The target is a MarR family protein from the pseudomallei group.

Target sequence: MQAEYDDERADLADRIETAIASLNAELRQHMRNAAAKAGISAIQLEALNTIRLHREPMSVRELSERLRISYGNAYLITNSMTHRRLLNRIGGGSGKRGITFAVSRSGLDLVARAATQSFVRQAILRLAEHDMQLVHRGLQHIVQACEANEPRQPDVDDARYEGYEAQSR

Starting minibinder: SEREEFLRLLDRLLSILLAVLKERGADKQIDDARDVFREFRKDLRKAKSREGRRRIVRDAQNFAVKMIEEVQ

In silico complex, binder last:
């Protein structure tokens, strides 16, 4: 009885992980395809979407952390998108503060067009509302548990523990 | 110390970048370059390994090259 329940739970966990991996692969393929159609890179489209969901101007540092890229690369990506009028630059440049960005009208239109092309999004929208809510709650719990165990730091994961960790512990 | 050597490399890279930007009259980019290199210095001070420090300097070199290309 107990061993049978443990086997069934492990099998269900395997199926859930497999489904998540498959959906992630679909979303990544969608981002590549949508970016190509828009004439930008996949990382640029990801940056636009990340800044859009933030709902207020996002700093280059925060963007670099969310995309897991260096500060310099995040600056170059946002500078390129500003030249293409997909981002509006807010602050920085002449002051001592960080550089921040918001998505422009053109950038919002681009992301909206990309979103309508997502097969995963289309499949989600076909769910009954009850099922959509269950999926959201289940995924949210898993994401929160993972974030509590492994915080992310760009390009400096090994470096973040020098001295500081020794002193604080 | 090794960390101090890498910090001096960042300072040297910034000096070269600023000289080019100043010659081109790119005043706004000068401020941005200083801000970006301030962040590279912060990351370098936190770095715990030689490999991590080398990567940061390489990222700074790449940044400087690309910024120079954009103002040409």
């Amino acid at each position: 009885m107990q061993a049978e329940y443990d086997d069934e739970r492990a099998d269900l966990a395997d199926r859930i992980e497999t489904a998540i991996a498959s959906l992630n692969a679909e979303l990544r393929q969608h981002m590549r395809n949508a970016a190509a159609k828009a004439g930008i890179s996949a990382i640029q489209l990801e940056a636009l979407n990340t800044i859009r969901l933030h709902r207020e101007p996002m700093s280059v540092r925060e963007l670099s952390e969310r995309l897991r890229i260096s500060y310099g690369n995040a600056y170059l990506i946002t500078n390129s998108m500003t030249h293409r009028r997909l981002l509006n630059r807010i602050g920085g440049g002449s002051g001592k503060r960080g550089i921040t960005f918001a998505v422009s009208r053109s950038g919002l239109d681009l992301v909206a067009r990309a979103a309508t092309q997502s097969f995963v999004r289309q499949a989600i929208l076909r769910l009954a509302e009850h099922d959509m809510q269950l999926v959201h709650r289940g995924l949210q719990h898993i994401v929160q548990a993972c974030e509590a165990n492994e915080p992310r730091q760009p390009d400096v994961d090994d470096a973040r523990y020098e001295g500081y960790e020794a002193q604080s512990r | 110390s090794e960390r101090e050597e890498f910090l001096r490399l960042l300072d040297r890279l910034l000096s070269i970048l600023l000289a080019v930007l100043k010659e081109r009259g790119a005043d706004k980019q000068i401020d941005d370059a200083r801000d970006v290199f301030r962040e590279f210095r912060k990351d370098l001070r936190k770095a715990k390994s030689r490999e991590g420090r080398r990567r940061i300097v390489r990222d700074a070199q790449n940044f400087a090259v690309k910024m120079i290309e954009e103002v040409q």

Every structure and every effect described here comes from computation, not from measurement.

## Round 1: D32R/E39G

Both substitutions replace acidic residues on the binder's second helix. D32 hydrogen-bonds to and packs against the target's Y75 and forms a salt bridge with its R89. E39 pairs with the target's R61 and leans on Y71.

The prediction is strongly harmful, and no reliable pose emerges. Likely causes are a positive charge facing R89, the lost bridge to R61 and glycine's tendency to loosen helices. The starting design remains the incumbent, the best so far.

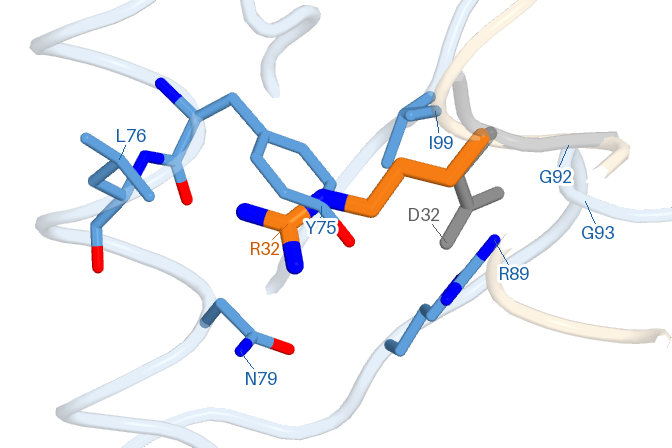
D32R overlaid on the earlier pose near target Y75 and R89, with the old side chain gray, the new one orange and target residues blue. Each close-up shows one of several predicted models, with close polar atoms joined by dashes; the text counts only contacts that most of the models share.

## Round 2: D31Y/V36T

On the same helix, D31 has no stable contact, while V36 nestles against the target's Y71 and Y75.

This pair is predicted to be harmful and is dropped. The binder cannot be placed with confidence. Threonine's hydroxyl may suit those aromatic rings less well than valine's methyl, though the new tyrosine could also be responsible.

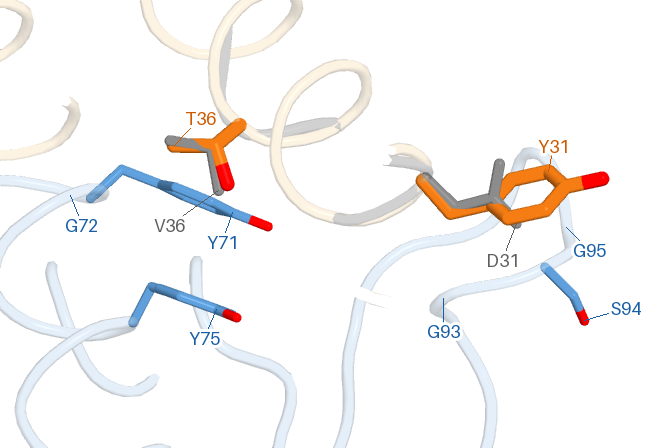
D31Y/V36T overlaid on the earlier pose, near target Y71 and Y75.

## Round 3: D35H

D35, also on helix 2, makes no lasting contact with the target.

Histidine here is predicted to be helpful, giving a new incumbent. H35 hydrogen-bonds to the target's Y71, probably because its ring reaches farther than aspartate does. The binder shifts and still comes out ahead despite giving up contacts: its D32 with target R89, M67 with Y75, and E70 with N79.

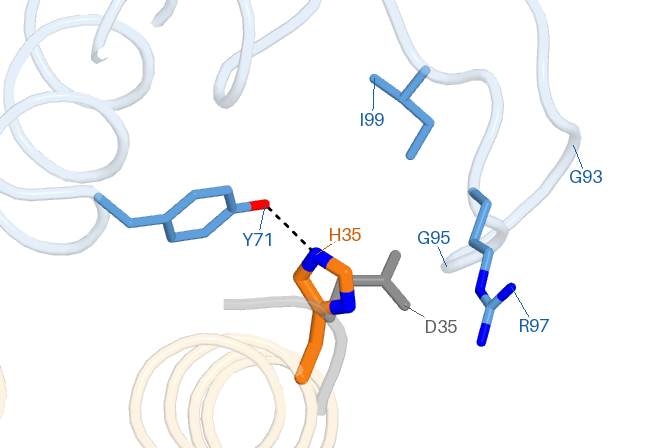
D35H with target Y71 and I99.

## Round 4: R8A

R8 sits on the binder's first helix and does not engage the target.

The substitution proves harmful in the prediction, so R8 stays. Alanine makes no contact either, although the pose moves. The contacts do not explain this result.

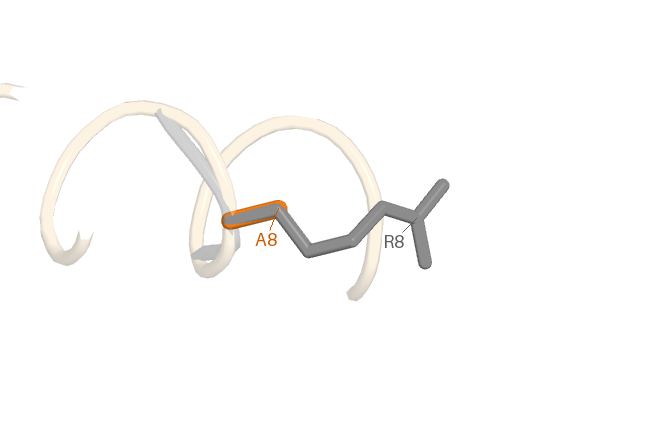
R8A, with the old binder overlaid on the new pose and no target residue close enough to draw.

## Round 5: F40Y/D59N

The binder's F40, on helix 2, only grazes the target's G72. Its D59, on helix 3, rests against the target's S70.

Together the substitutions are predicted to be helpful, and both join the incumbent. In an adjusted pose, Y40 packs on the target's Y71 and hydrogen-bonds to the backbone of G72, while N59 stays against S70. Glycine leaves its backbone accessible, which plausibly suits a tyrosine hydroxyl. Removing a negative charge near the target's acidic D155–D158 stretch may also contribute.

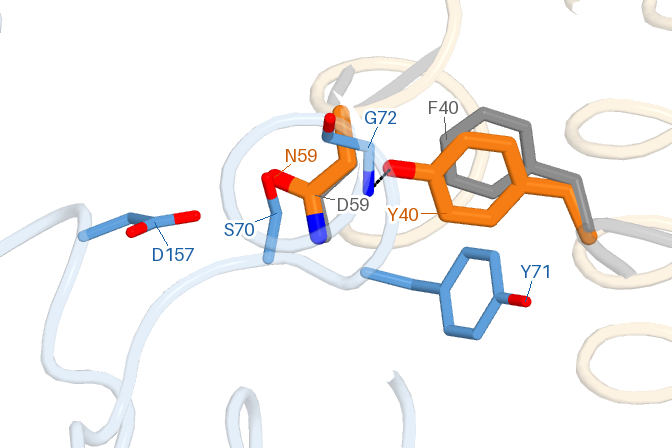
F40Y/D59N near target S70, Y71 and G72, with the old binder overlaid on the new pose.

## Round 6: D32Y/Y40H

The binder's D32 now packs on target Y75, hydrogen-bonds to Y75 and N79, and pairs with K96. Y40 has its new contacts with Y71 and G72.

The computed effect is very harmful, and the incumbent stands. Y32 retains only the packing on Y75. H40 keeps the bond to G72 but loses Y71, and the shifted binder gains some contacts while its H35 leaves target Y75 and K96. Too much bulk at 32, too little at 40, or both could be the cause.

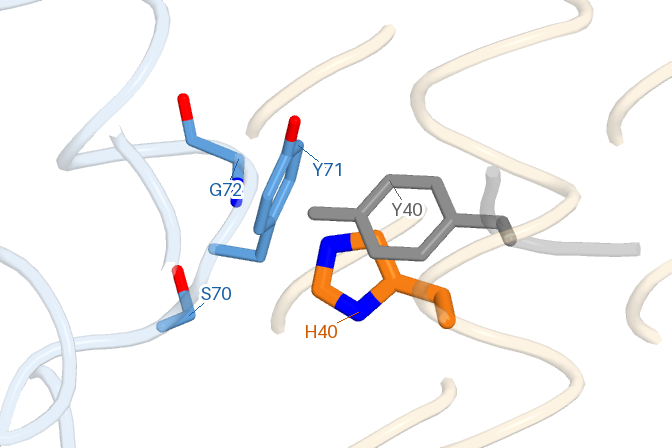
Y40H with target S70, Y71 and G72.

## Round 7: K28H/D32A

The binder's K28 has no steady partner, whereas D32 is linked to the target's Y75, N79 and K96.

This combination is predicted to be harmless, but with no gain it is not adopted. H28 stays free and A32 still packs on Y75 as the pose shifts. The aspartate's polar contacts therefore seem dispensable here, at least alongside K28H. A small side chain may be enough.

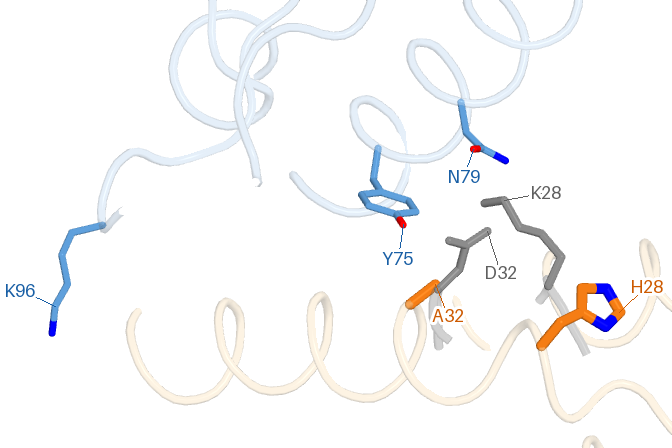
K28H/D32A near target Y75, N79 and K96.

## Round 8: R55L/R58K

Neither of these arginines on binder helix 3 holds a stable contact in the incumbent.

Replacing them is predicted to be harmful, and both are retained. L55 just brushes the target's D155 and D157, K58 finds no partner, and the rearranged pose trades several helix 2 contacts. One possible reason is that leucine removes a positive charge beside an acidic loop, where attraction can act without direct contact.

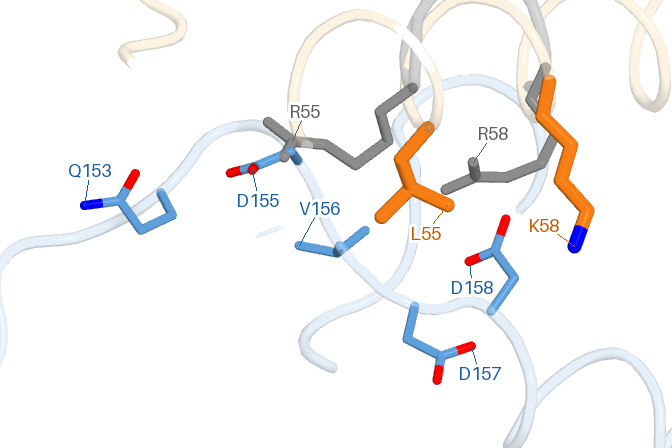
R55L/R58K near target D155, D157 and D158.

## Round 9: D32F/R55T/F63N

The binder's D32 engages target Y75, N79 and K96, and R55 has no fixed partner. F63, on helix 3, lies against the target's G72 and L76.

The modelled result is severely harmful, and all three are discarded. With no trustworthy pose, the cause is uncertain. Asparagine is a poor substitute for a phenyl ring on a nonpolar patch, but added bulk at 32 and lost charge at 55 are suspects too.

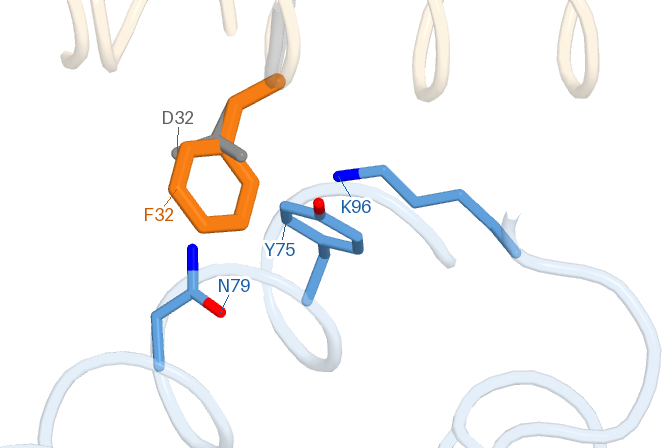
D32F overlaid on the earlier pose, near target Y75, N79 and K96.

## Round 10: E39K/Y40N/N62Y

The binder's E39 bridges to target R61 and packs on Y71, Y40 contacts Y71 and G72, and N62 on helix 3 is unengaged.

This set is predicted to be very harmful and is not kept. The pose shifts, K39 puts a positive charge beside R61, and N40 loses hold of the target. Y62 does pack on the target's D158, A159 and E162, but repulsion and the missing ring at 40 probably outweigh any benefit.

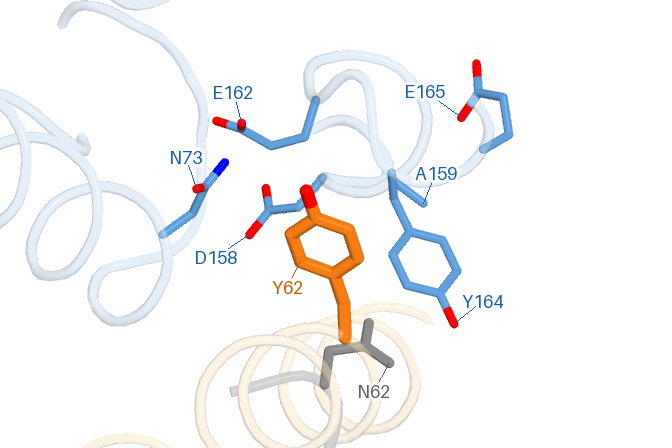
N62Y with target D158, A159 and E162.

## Round 11: S15P/Q29L/E70L

The binder's S15, on helix 1, and Q29, on helix 2, have no steady target contacts. E70, near the end of helix 3, only skims the target's L76.

The trio is predicted to be helpful and becomes part of the incumbent. P15 makes no contact, L29 lightly touches target Y75 and N79, and L70 grazes N79. As the binder resettles, its D32 exchanges the bond to N79 for a renewed bridge to R89, and its H35 moves from Y75 and K96 to pack on Y71 and I99. The gain may come from this repositioning, but no single substitution can be credited.

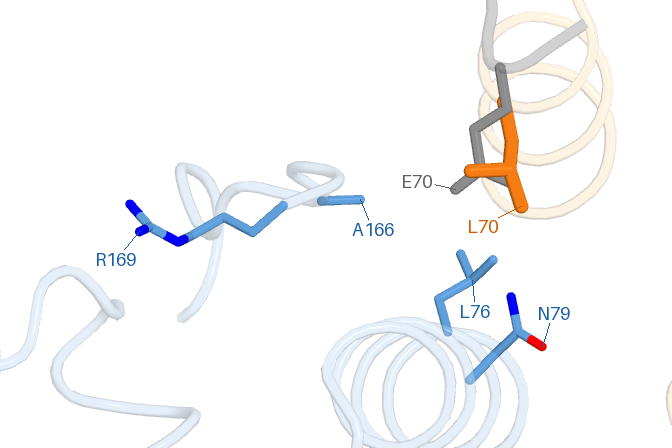
E70L near target L76 and N79.

## Round 12: Y40D/F63Y

The binder's Y40 now packs on target G72 and hydrogen-bonds to its backbone and to S70. F63 covers the target's G72, Y75 and L76.

Here the prediction is strongly harmful, leaving the incumbent in place. D40 scarcely reaches Y71, and Y63 loses Y75. The altered pose also separates binder D32 from target R89, and H35 from I99. Aspartate is probably too short for the job at 40, and the extra hydroxyl at 63 may fit poorly.

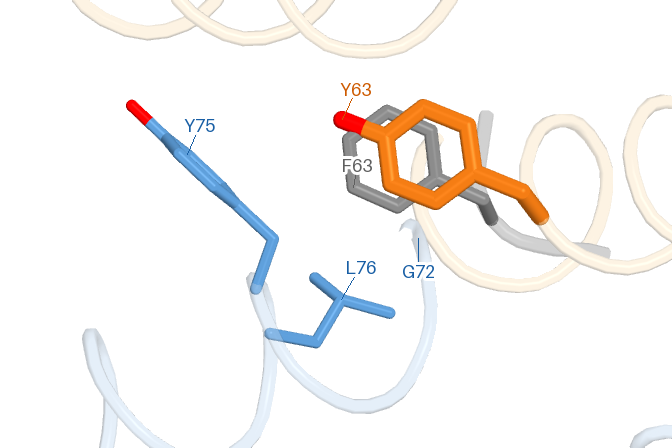
F63Y with target G72, Y75 and L76.

## Round 13: D32M/E39R/L70T

The binder's D32 contacts target Y75 and R89, E39 contacts R61 and Y71, and L70 lightly touches N79.

The variant is rejected as very harmful in the prediction, which offers no dependable pose. Both salt-bridging acids are gone, and arginine at 39 would be expected to repel the target's R61, in line with the like-charge pairing in round 10.

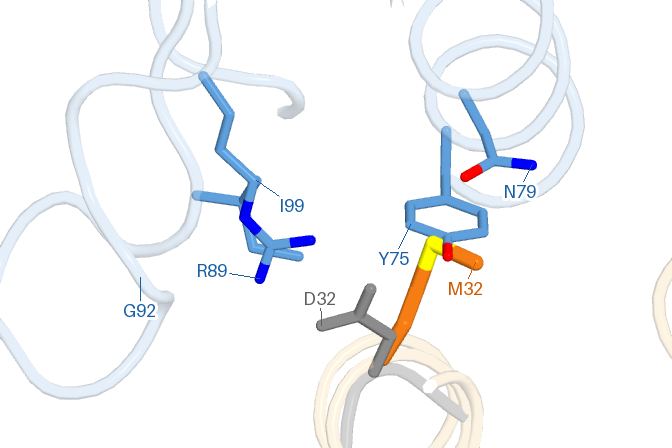
D32M overlaid on the earlier pose, near target Y75 and R89.

## Round 14: D32Y/R55K

The binder's D32 holds target Y75 and R89. In this incumbent, R55 lies along the target's D155, V156 and D157, forming a salt bridge and a backbone hydrogen bond with D155.

These substitutions are predicted to be harmful, so neither is carried forward. Y32 packs on Y75 and N79 without polar bonds, K55 touches only V156, and other contacts reshuffle. Lysine preserves the charge, so arginine's broad, hydrogen-bonding tip may matter, although the bulkier residue at 32 could equally explain the loss.

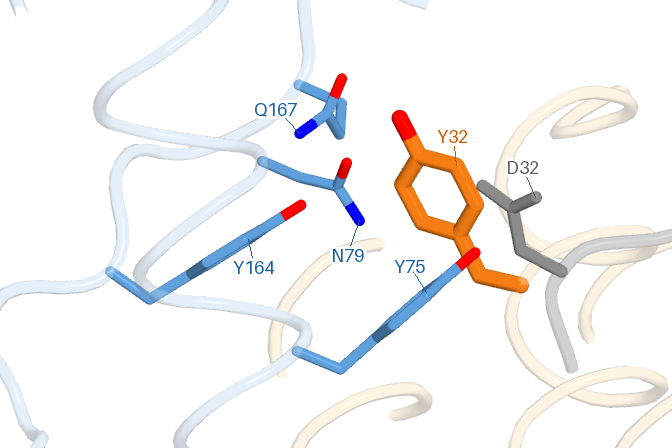
D32Y near target Y75 and N79, with the old binder overlaid on the new pose.

## Round 15: I56W/K66R

On binder helix 3, I56 packs against the target's D155. K66 hydrogen-bonds to target N73, rests on L76 and pairs with E162.

A large harmful effect is predicted, and the incumbent is unchanged. W56 packs on P154 instead, while R66 keeps N73 but trades L76 and E162 for Y164. The binder's F63 also loses target Y75. The larger side chains may push the helix out of its seat.

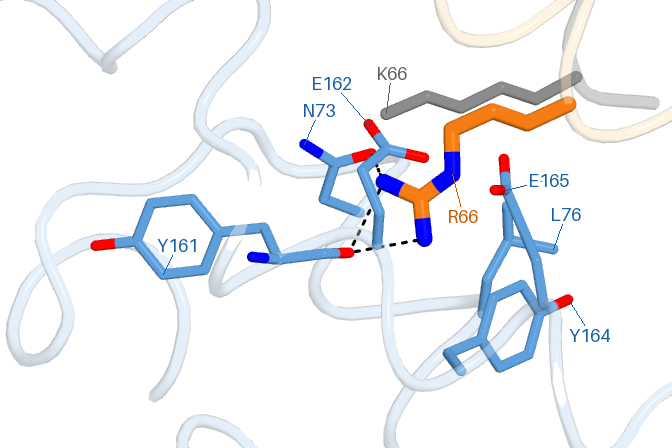
K66R near target N73, L76 and E162, with the old binder overlaid on the new pose.

## Round 16: D32Q/N59V/F63M

The binder's D32 engages target Y75 and R89. N59 packs on S70 and hydrogen-bonds to the backbone of V156, and F63 spans G72, Y75 and L76.

The three together are predicted to be very harmful and are set aside. No convincing pose appears. Glutamine lacks the charge for R89, valine's side chain cannot hydrogen-bond, and methionine has no flat ring, so any of them could contribute.

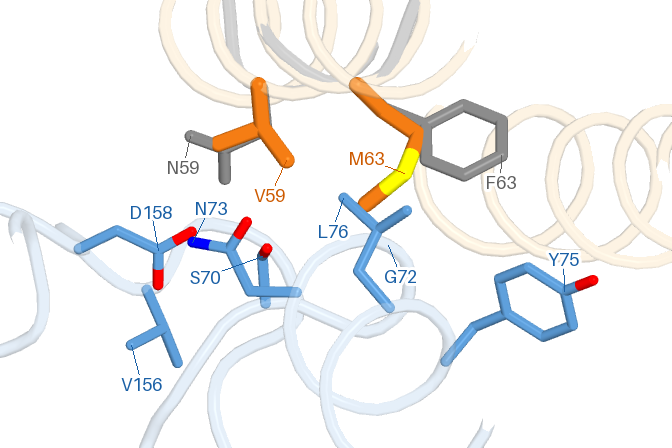
N59V/F63M overlaid on the earlier pose, near target S70, L76 and V156.

## Round 17: H35Y/M67W

The binder's H35 hydrogen-bonds to target Y71 and packs on Y71 and I99. M67, on helix 3, makes only glancing contact with Y75 and L76.

The pair comes out as strongly harmful in the prediction and is dropped. Y35 packs on Y71, G98 and I99 but loses the hydrogen bond, while W67 packs on Y75 and L76. The missing bond or crowding may cost more than the extra packing returns.

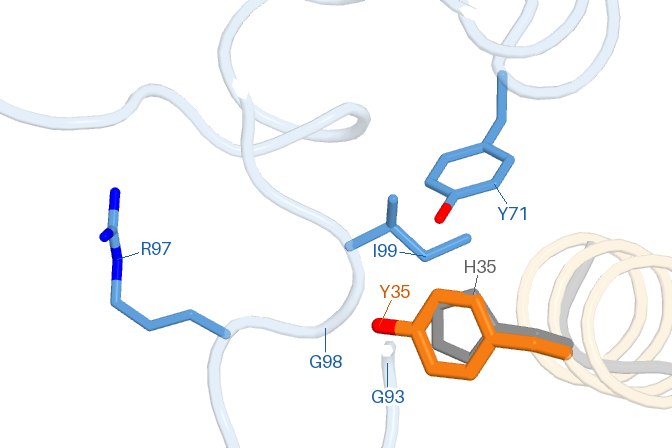
H35Y with target Y71, G98 and I99.

## What the target wants

The best design is the incumbent from round 11, carrying S15P/Q29L/D35H/F40Y/D59N/E70L. It is predicted to be far better than the start, with a confidently modelled interface.

Final sequence: SEREEFLRLLDRLLPILLAVLKERGADKLIDDARHVFREYRKDLRKAKSREGRRRIVRNAQNFAVKMIELVQ

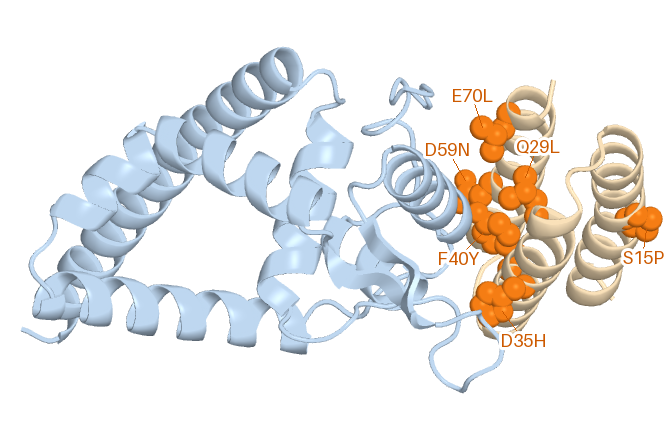
The final complex, with the target pale blue, the binder pale orange and side chains that differ from the start as orange spheres.

The predictions favor binder helices 2 and 3 lying across the target's S70–L76 surface. At its center they favor histidine at binder position 35 for target Y71, valine at 36 against Y71 and Y75, tyrosine at 40 for S70 and the G72 backbone, and phenylalanine at 63 over G72, Y75 and L76. Only the benefit of H35 is shown in isolation.

Around that core, they favor complementary charges: binder E39 and D43 facing target R61, R55 facing D155, and K66 facing E162. Binder I56 and N59 add packing and a backbone hydrogen bond along the target's D155–V156 loop. Position 32 appears to need something small against Y75, with aspartate able to reach R89 and alanine tolerated in one pairing.

The predictions disfavor large residues at 32, positive charge at 39, smaller residues at 40 and replacing F63, though each is tested only alongside other substitutions. Extra aromatic bulk is no guarantee of improvement, and even a residue away from the interface, such as the binder's R8, can be costly to replace.